Mutating a minibinder against a halobacterial SRPBCC family protein

The target was an SRPBCC family protein from Halobacteria, possibly a single domain of it: MIETSAAVQIDASPATVWPYLEEFETRWERSNPDHDGMWVVMDPKKPLRDGLRFYQREYVGPIKGMINAELRDVVEEQRFSWIGTCTYTLPLLPFTFTVEEGGTVVLDPRGGQTHLSHRVWARVPPTVLGKVAEKALTAAVDLENEVYQHTLVELEYFKNVVETDAES

The starting design was a 70-residue minibinder: SPRFNLNGLDLSRESKTKIFAAAFLIMFLQESGGSDPEYDIAVEALKKILSKMTDEEKRLVAELVEAMKQ

The predicted pose of the binder on its target:
């Protein structure tokens, strides 16, 4: 199982930060250049709430993944978790494989600021394809660091847009 | 231990994809031992990818396969 967490300090309150985090199809999609689309499949798409479902397409190194997930434990201006699966396809391979994935986003107030964190985890299945995929990703890329950096880029995006808007 | 960092190499995405896919298929064929229903499909995919690779790309596949065995 792979697990990592990234965090940033944002010079704005949780109440100011939260509406940015609710923008799944726009802000979350834009928060990392490896993202290749994000769709909320339920209406209304806001507010965030338990059971809200979304898809996210993205690259992890040379592999294209499709996340199908739902929200859990949503507390406005404080936290939400997501849990689901990611189906991976390599462009030149006749295989797909599915990994269980999840995460938790937390907004901790720090005076007038927010400590925004995102913990992510992934569980690779104990199959021949899963074993080979884990070996290949570990050998070809620093997988834990790639997941950490991917997550940090997302949080830095939110820090940047929130703080930029506040200065305007 | 030293890691083979494919993402850090100055190669096109296409080259990186071919190298990764070929190494993946080699390891899958070795791990499966011929018993998986996808074995024959994997053999054909590997042949096709290898036919499109430069000698340097093939060398990098061998390095990645060796790293995967660590």
């Amino acid at each position: 199982m792979i697990e990592t967490s990234a965090a940033v300090q944002i010079d704005a309150s949780p109440a100011t930060v939260w509406p940015y985090l609710e923008e799944f199809e726009t802000r979350w999609e834009r928060s990392n250049p490896d993202h290749d689309g994000m769709w909320v499949v339920m209406d209304p798409k806001k507010p965030l709430r338990d059971g809200l479902r979304f898809y996210q397409r993205e690259y992890v190194g040379p592999i294209k993944g499709m996340i199908n997930a739902e929200l859990r434990d949503v507390v406005e201006e404080q936290r939400f978790s997501w849990i689901g699966t990611c189906t991976y396809t390599l462009p030149l391979l006749p295989f797909t494989f599915t990994v269980e994935e999840g995460g938790t986003v937390v907004l901790d107030p720090r005076g007038g600021q927010t400590h925004l964190s995102h913990r992510v985890w992934a569980r690779v299945p104990p199959t021949v394809l899963g074993k080979v995929a884990e070996k290949a990703l570990t050998a070809a890329v620093d997988l834990e660091n790639e997941v950490y950096q991917h997550t940090l880029v997302e949080l830095e995006y939110f820090k940047n847009v929130v703080e930029t808007d506040a200065e305007s | 231990s030293p890691r083979f960092n494919l993402n850090g190499l100055d190669l096109s995405r296409e080259s990186k994809t071919k190298i990764f896919a070929a190494a993946f298929l080699i390891m899958f064929l070795q791990e499966s031992g011929g018993s998986d229903p996808e074995y024959d499909i994997a053999v054909e995919a590997l042949k096709k990818i290898l036919s499109k690779m430069t000698d340097e790309e093939k060398r990098l596949v061998a390095e990645l396969v060796e790293a995967m065995k660590q």

The structures and binding effects described here, however plausible, were computed rather than measured.

The first mutation, L64F, was predicted to improve affinity for the target. Leu64, in the binder's third helix, had packed against target Ala139 and Ala140, and the larger phenylalanine also reached Ala136. Alanines leave a shallow nonpolar surface, which a flat ring probably covered more fully. The binder's N-terminal loop also rearranged: Leu6 and Asn7 gave up packing contacts, while Pro2 met target Val141 and Arg3 formed a backbone hydrogen bond with target Ala139. This variant became the template.

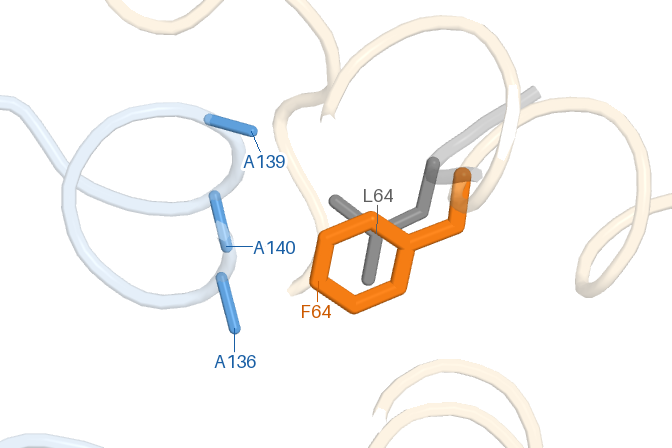
L64F beside target Ala136, Ala139 and Ala140, with the old side chain in gray, the new one in orange and target residues in blue. Dashes in these pictures mark polar contacts in a single prediction; some don't hold up in repeat predictions, and the text doesn't count them.

The I41K variant's predicted affinity was about the same as the template's. Ile41, in the binder's second helix, lay against target Pro94, and lysine kept that contact, presumably through the hydrocarbon part of its side chain. The template was unchanged.

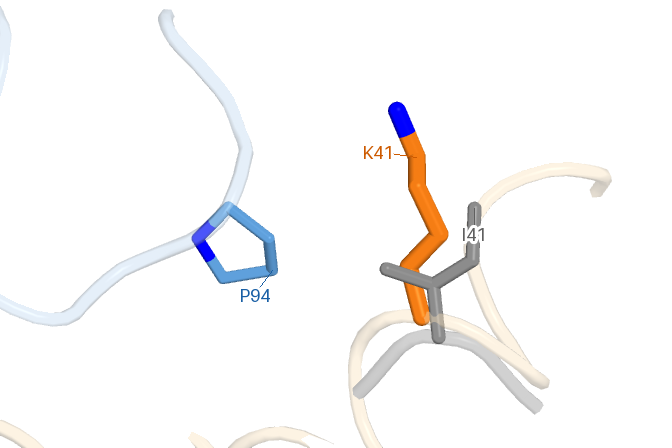
I41K beside target Pro94.

With F4N/F20L/F24D/F28L, the binder was expected to bind far worse, and no reliable complex could be modelled. Binder Phe4 had made a backbone hydrogen bond with target Ala139. The other three phenylalanines, all in the first helix, had covered a broad hydrophobic surface on the target: Phe20 met Ile63, Leu90, Ala136 and Leu137; Phe24 met Leu93, Phe95, Leu129, Val132 and Ala133; and Phe28 met Val128 and Leu129. Shrinking two rings and replacing the middle one with a charge probably undermined this packing, although the individual effects could not be separated.

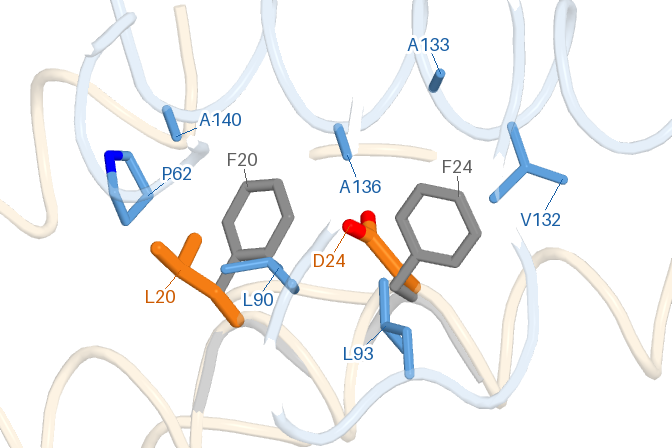
F24D and F20L, laid onto the template's pose, near target Leu90, Leu93, Val132, Ala133 and Ala136.

The combination P2S/R13D/I41K/F64L weakened predicted affinity. Binder Ser2 lost proline's packing against target Ala140, Val141 and Asp142, and the backbone hydrogen bonds from binder Arg3 and Phe4 to target Ala139 disappeared. Leu64 no longer reached target Ala136. Since I41K had been neutral alone and position 13 made no lasting contact, the mutations at 2 and 64 were the likelier causes.

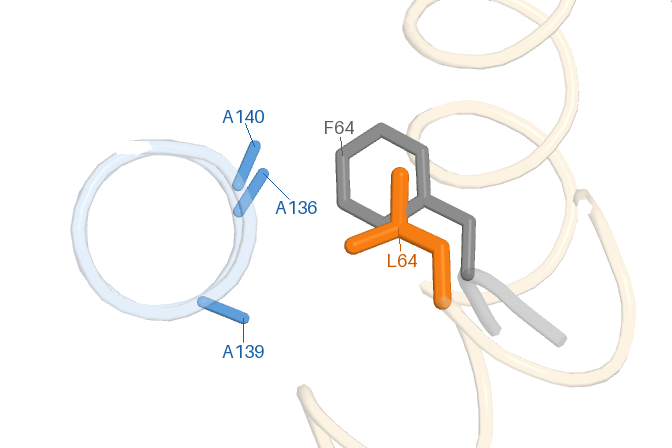
F64L beside target Ala136, Ala139 and Ala140.

The computed affinity of the R3H/F20Y/A45W/M68L variant fell sharply. Binder Tyr20 touched only target Ala140, abandoning the hydrophobic cluster that phenylalanine had occupied, perhaps because its hydroxyl was hard to bury there. In the binder, His3 also lost the hydrogen bond to target Ala139, and Leu68 lost methionine's contact with target Lys135. Trp45 added contacts with target Leu92 and Leu93, but the variant as a whole did not benefit.

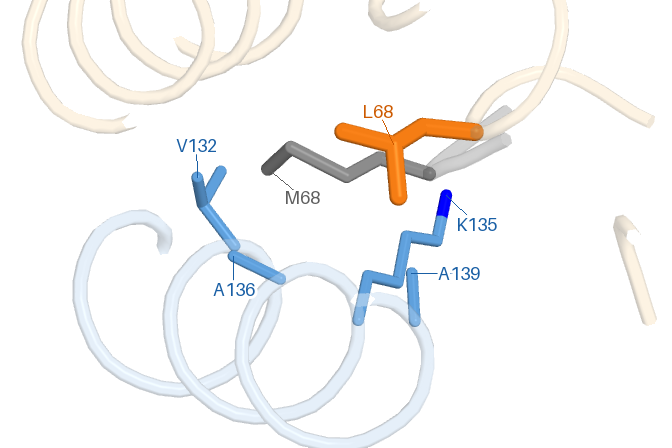
M68L beside target Val132, Lys135, Ala136 and Ala139.

As for N7A/R13E/T17I/S32A, the binder was predicted to bind better. Thr17, in its first helix, had packed against target Leu92, and isoleucine reached Pro62 as well. Isoleucine keeps threonine's branched shape but is larger and wholly nonpolar, which suits these two neighbors. Binder positions 7, 13 and 32 had little or no contact with the target before or after. T17I therefore offered the most visible explanation, though it was never tested alone. All four mutations were carried forward in the new template.

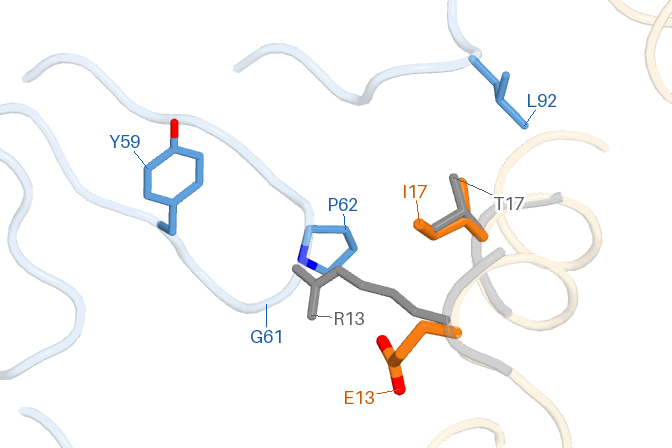
T17I and R13E, shown with target Tyr59, Gly61, Pro62 and Leu92.

The mutation F28K lowered predicted affinity. Binder Phe28 had rested on target Phe95, Val128 and Leu129. Lysine kept two of these partners but lost Val128, and binder Phe24 also parted from target Phe95. A flexible, charged chain was apparently a poor substitute for a ring on this hydrophobic patch.

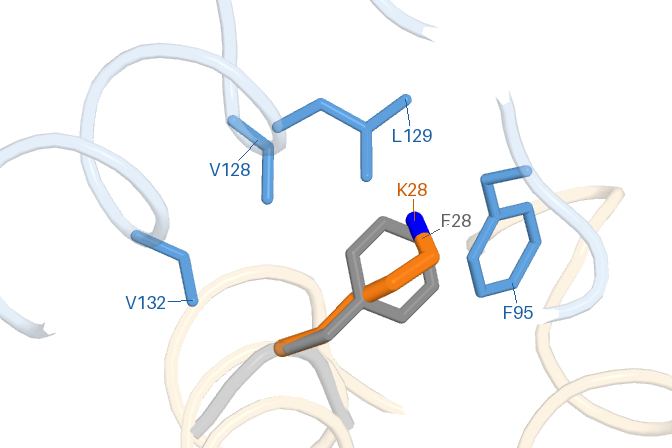
F28K beside target Phe95, Val128, Leu129 and Val132.

The F4W/F20W/L25W/I49M variant's predicted affinity decreased greatly, and its placement on the target became uncertain. In the template, Phe20 had fitted against target Leu90, Ala136 and Leu137, Leu25 against target Leu93 and Phe95, and Ile49 against target Leu92. All the replacements were hydrophobic, so the difficulty may have been shape, with the tryptophans too bulky for sites that were already filled.

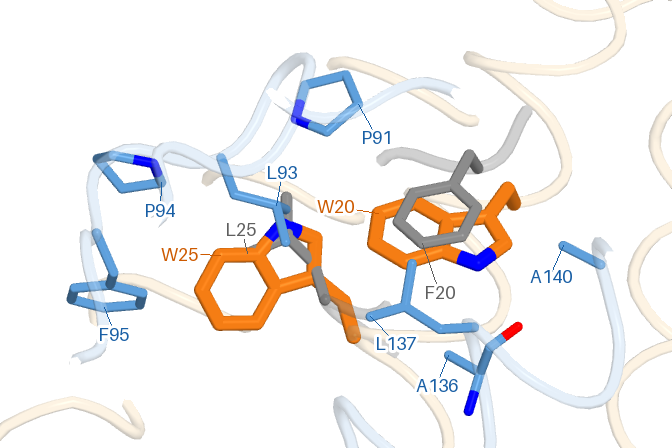
F20W and L25W near target Leu93, Pro94, Phe95, Ala136 and Leu137.

With R3K/F20I/A42G/I49N, modelled binding was much worse. Binder Lys3 preserved the backbone hydrogen bond to target Ala139, but Ile20 touched only target Pro62 and left phenylalanine's usual partners. Binder Gly42 only grazed target Phe95, on which alanine had packed, and Asn49 exchanged packing on target Leu92 for a hydrogen bond to its backbone. One polar bond evidently could not offset nonpolar losses at several sites, and glycine may also have loosened the second helix.

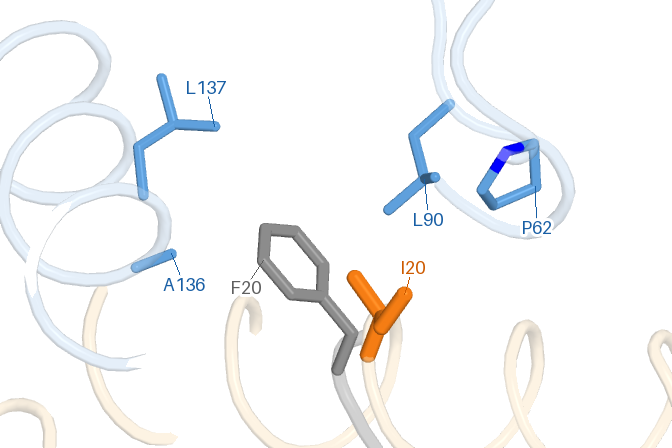
F20I beside target Pro62, Leu90, Ala136 and Leu137.

The combination N5E/F28N/I49E/A67E severely weakened predicted affinity and gave no dependable binding mode. Binder Asn5 and Ala67 had only brushed the target, whereas Phe28 and Ile49 had covered its hydrophobic side chains, including Phe95 and Leu92 respectively. Polar groups are costly to remove from water without a partner, so the latter two mutations were the more probable causes.

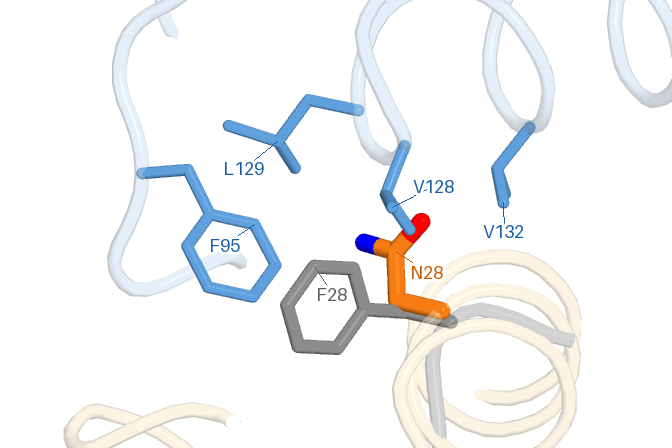
F28N, laid onto the template's pose, near target Phe95, Val128, Leu129 and Val132.

The L46A variant's computed affinity was essentially maintained. Neither leucine nor alanine at this position in the binder's second helix made a persistent contact with the target. A new contact between binder Met27 and target Lys135 brought no clear advantage, and the template was kept.

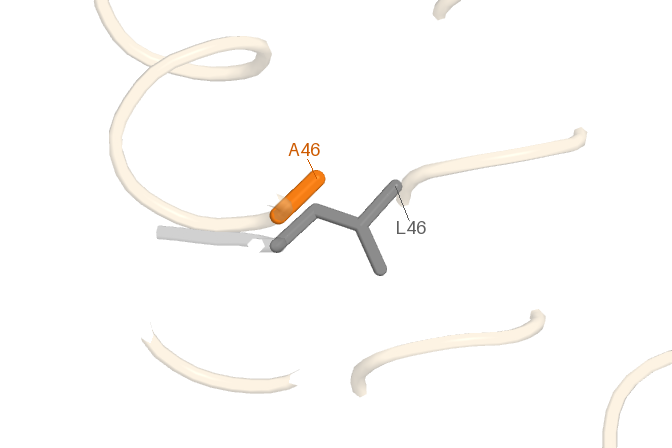
L46A, with no target residue close enough to be drawn.

As for P2F, the binder was expected to bind worse. Pro2 had packed on target Ala140 and Val141, but phenylalanine found no stable partner. The binder's loop shifted, so that Arg3 and Phe4 lost their backbone hydrogen bonds to target Ala139, while Leu6 and Ala7 bonded to target Ala140 instead. Proline's rigid ring may have helped hold the more favorable arrangement.

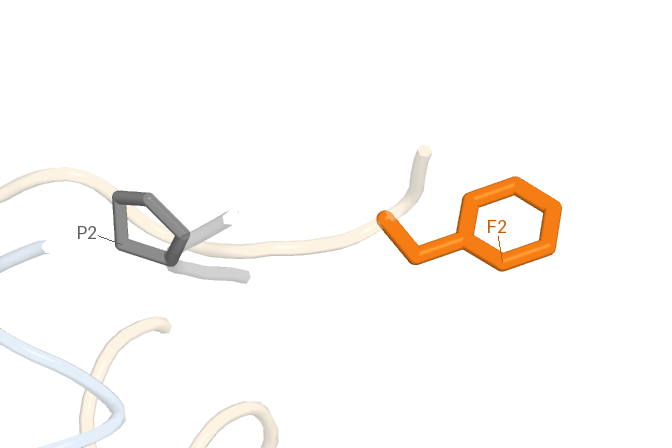
P2F, with the old binder laid onto the new pose and no target residue close enough to be drawn.

The mutation A21K greatly reduced predicted affinity. Ala21, in the binder's first helix, sat against target Leu92 and Leu93. Lysine still touched both, but binder Phe24 lost target Leu93 and binder Ala45 lost target Pro94. The long, charged side chain probably pushed this target loop away, suggesting that alanine's small size had allowed its neighbors to pack.

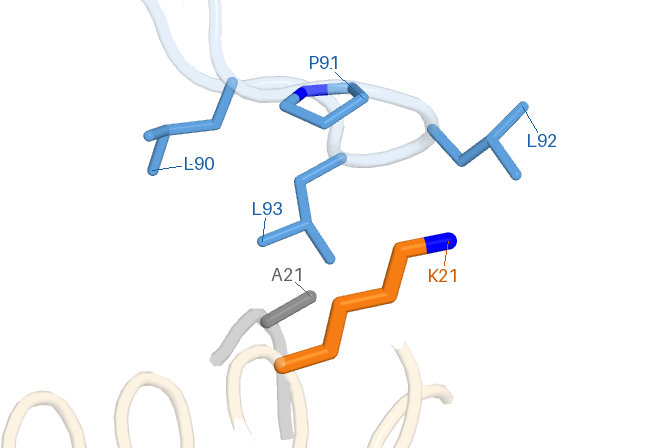
A21K beside target Leu90, Pro91, Leu92 and Leu93.

The R3M variant's predicted affinity decreased. Methionine did not keep the backbone hydrogen bond from binder Arg3 to target Ala139, and the bond from binder Phe4 went too, as Leu6 and Ala7 paired with target Ala140. Because the lost bonds involved main-chain atoms, the side chain presumably acted indirectly, by influencing the loop's conformation.

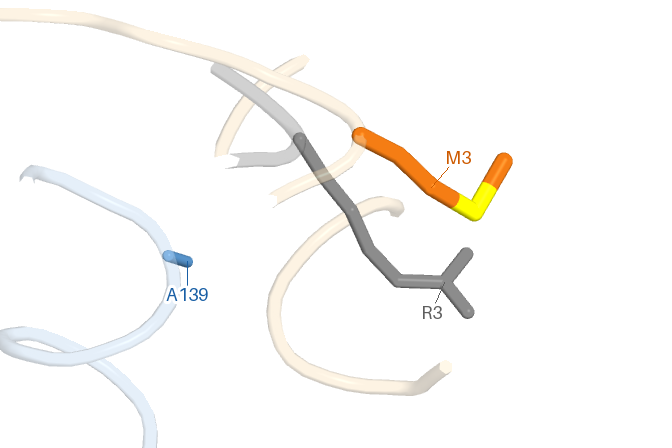
R3M beside target Ala139.

With R3W, the binder again bound worse in the model. Tryptophan packed on target Val141, but the hydrogen bond from this position to target Ala139 was lost, and binder Pro2 left target Ala140 and Val141. As with methionine, binder Leu6 moved onto target Ala140. The added hydrophobic contact seemed to come at the expense of the loop's earlier fit.

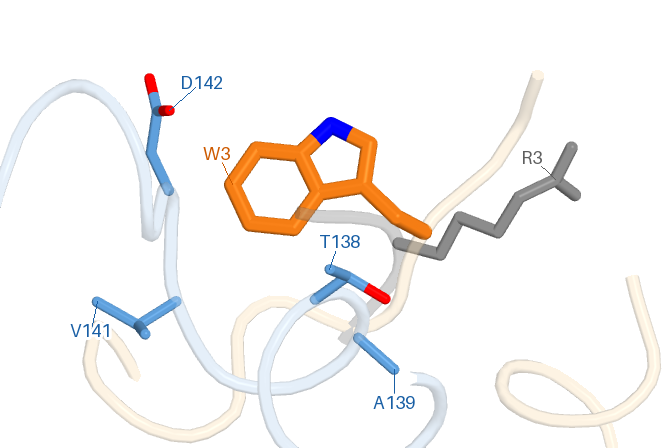
R3W beside target Thr138, Ala139, Val141 and Asp142.

The combination P2K/F20W/E31Q/F64L caused a large drop in predicted affinity. Binder Trp20 kept phenylalanine's partners, added target Leu93 and hydrogen-bonded to the backbone of target Ala136. However, binder Gln31 lacked glutamate's salt bridge with target Lys135, Leu64 scarcely reached target Ala139, and Lys2 made no lasting contact. The loop's backbone bonds to target Ala139 also vanished. With so many losses together, the effect of tryptophan itself remained unknown.

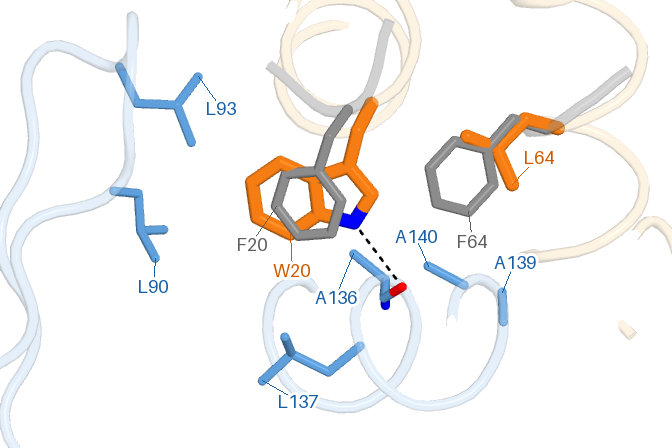
F20W and F64L near target Leu90, Leu93, Ala136, Leu137, Ala139 and Ala140.

The M68R variant's computed affinity decreased steeply. Met68, in the binder's third helix, had packed against target Lys135 and Ala136. Arginine moved to target Ala139 and hydrogen-bonded to target Thr138, while binder Pro2 and Arg3 lost their hold on the target. Repulsion from the positively charged target Lys135 may have displaced the arginine and disturbed the nearby loop.

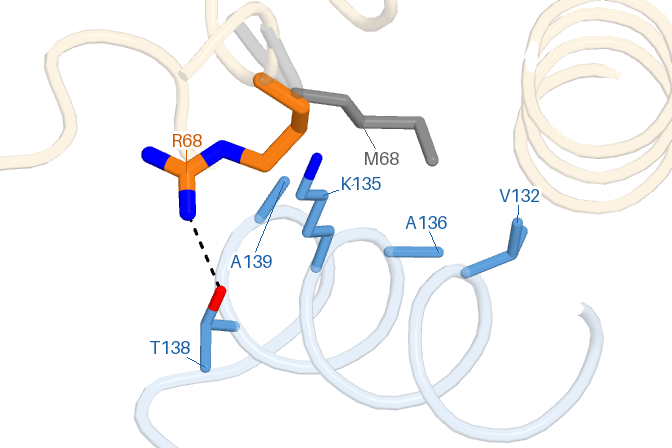
M68R beside target Val132, Lys135, Ala136, Thr138 and Ala139.

As for P2L/R3F/N5F/A45L, binding was predicted to be far worse. The three new hydrophobic residues in the binder's loop only skimmed target residues 139 to 141, and the backbone hydrogen bonds to Ala139 were lost. Binder Leu45 kept alanine's contact with target Pro94, but binder Ile41 lost it, and Ile17 left target Pro62. Extra hydrophobic bulk apparently could not replace a well-seated loop.

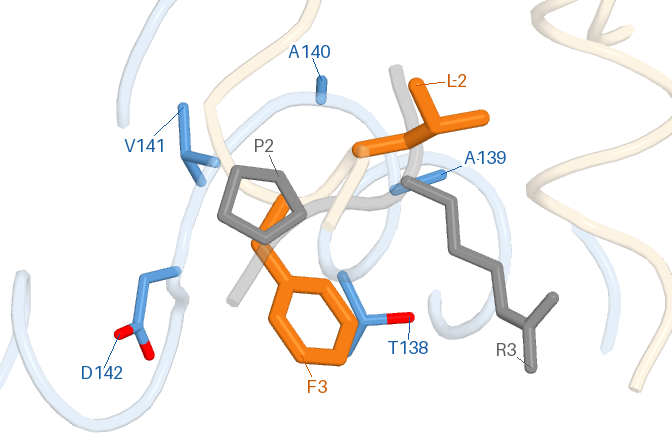
P2L and R3F near target Thr138, Ala139, Ala140, Val141 and Asp142.

The mutation D10N left predicted affinity much as it was. This binder loop position stayed clear of the target with either side chain, so removing its charge probably mattered little. Binder Ala21 lost its contact with target Leu92 without evident cost, and the template was retained.

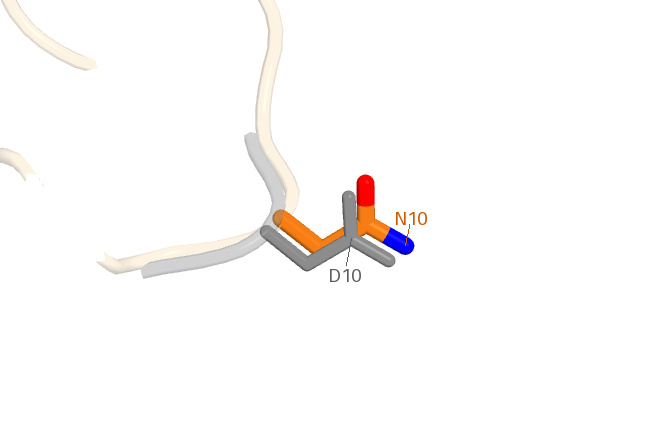
D10N, with no target residue close enough to be drawn.

The best design overall carried N7A/R13E/T17I/S32A/L64F. It had a confidently modelled interface and was predicted to bind far better than the starting design: SPRFNLAGLDLSEESKIKIFAAAFLIMFLQEAGGSDPEYDIAVEALKKILSKMTDEEKRLVAEFVEAMKQ

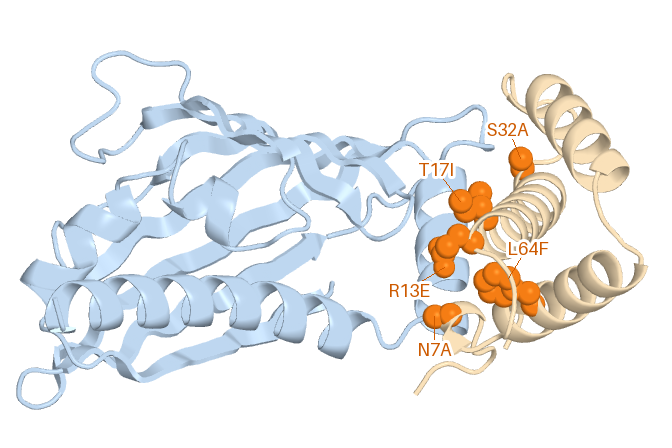
The whole final complex, with the target in pale blue, the binder in pale orange and side chains that differ from the start as orange spheres.

The predictions favored a closely fitted hydrophobic face on the binder. Its first helix presented Phe20, Phe24 and Phe28 to the target's loop around Leu90 to Phe95 and its helix from Val128 to Leu137, supported by binder Ile17 and Leu25 and a small alanine at 21. Every variant that replaced Phe20 fared far worse, although each carried other mutations. Binder Ile49 covered target Leu92, while Phe64 and the uncharged Met68 covered the surface around target Ala136. At the edges, the favored design kept a salt bridge from binder Glu31 to target Lys135, and Pro2 and Arg3 in a loop whose backbone bonded to target Ala139.

Binder positions 10, 41 and 46 tolerated the mutations tried. The predictions argued against positive charge at 21, 28 or 68, against hydrophobic replacements at 2 or 3, and, less directly, against polar residues or oversized rings within the hydrophobic face.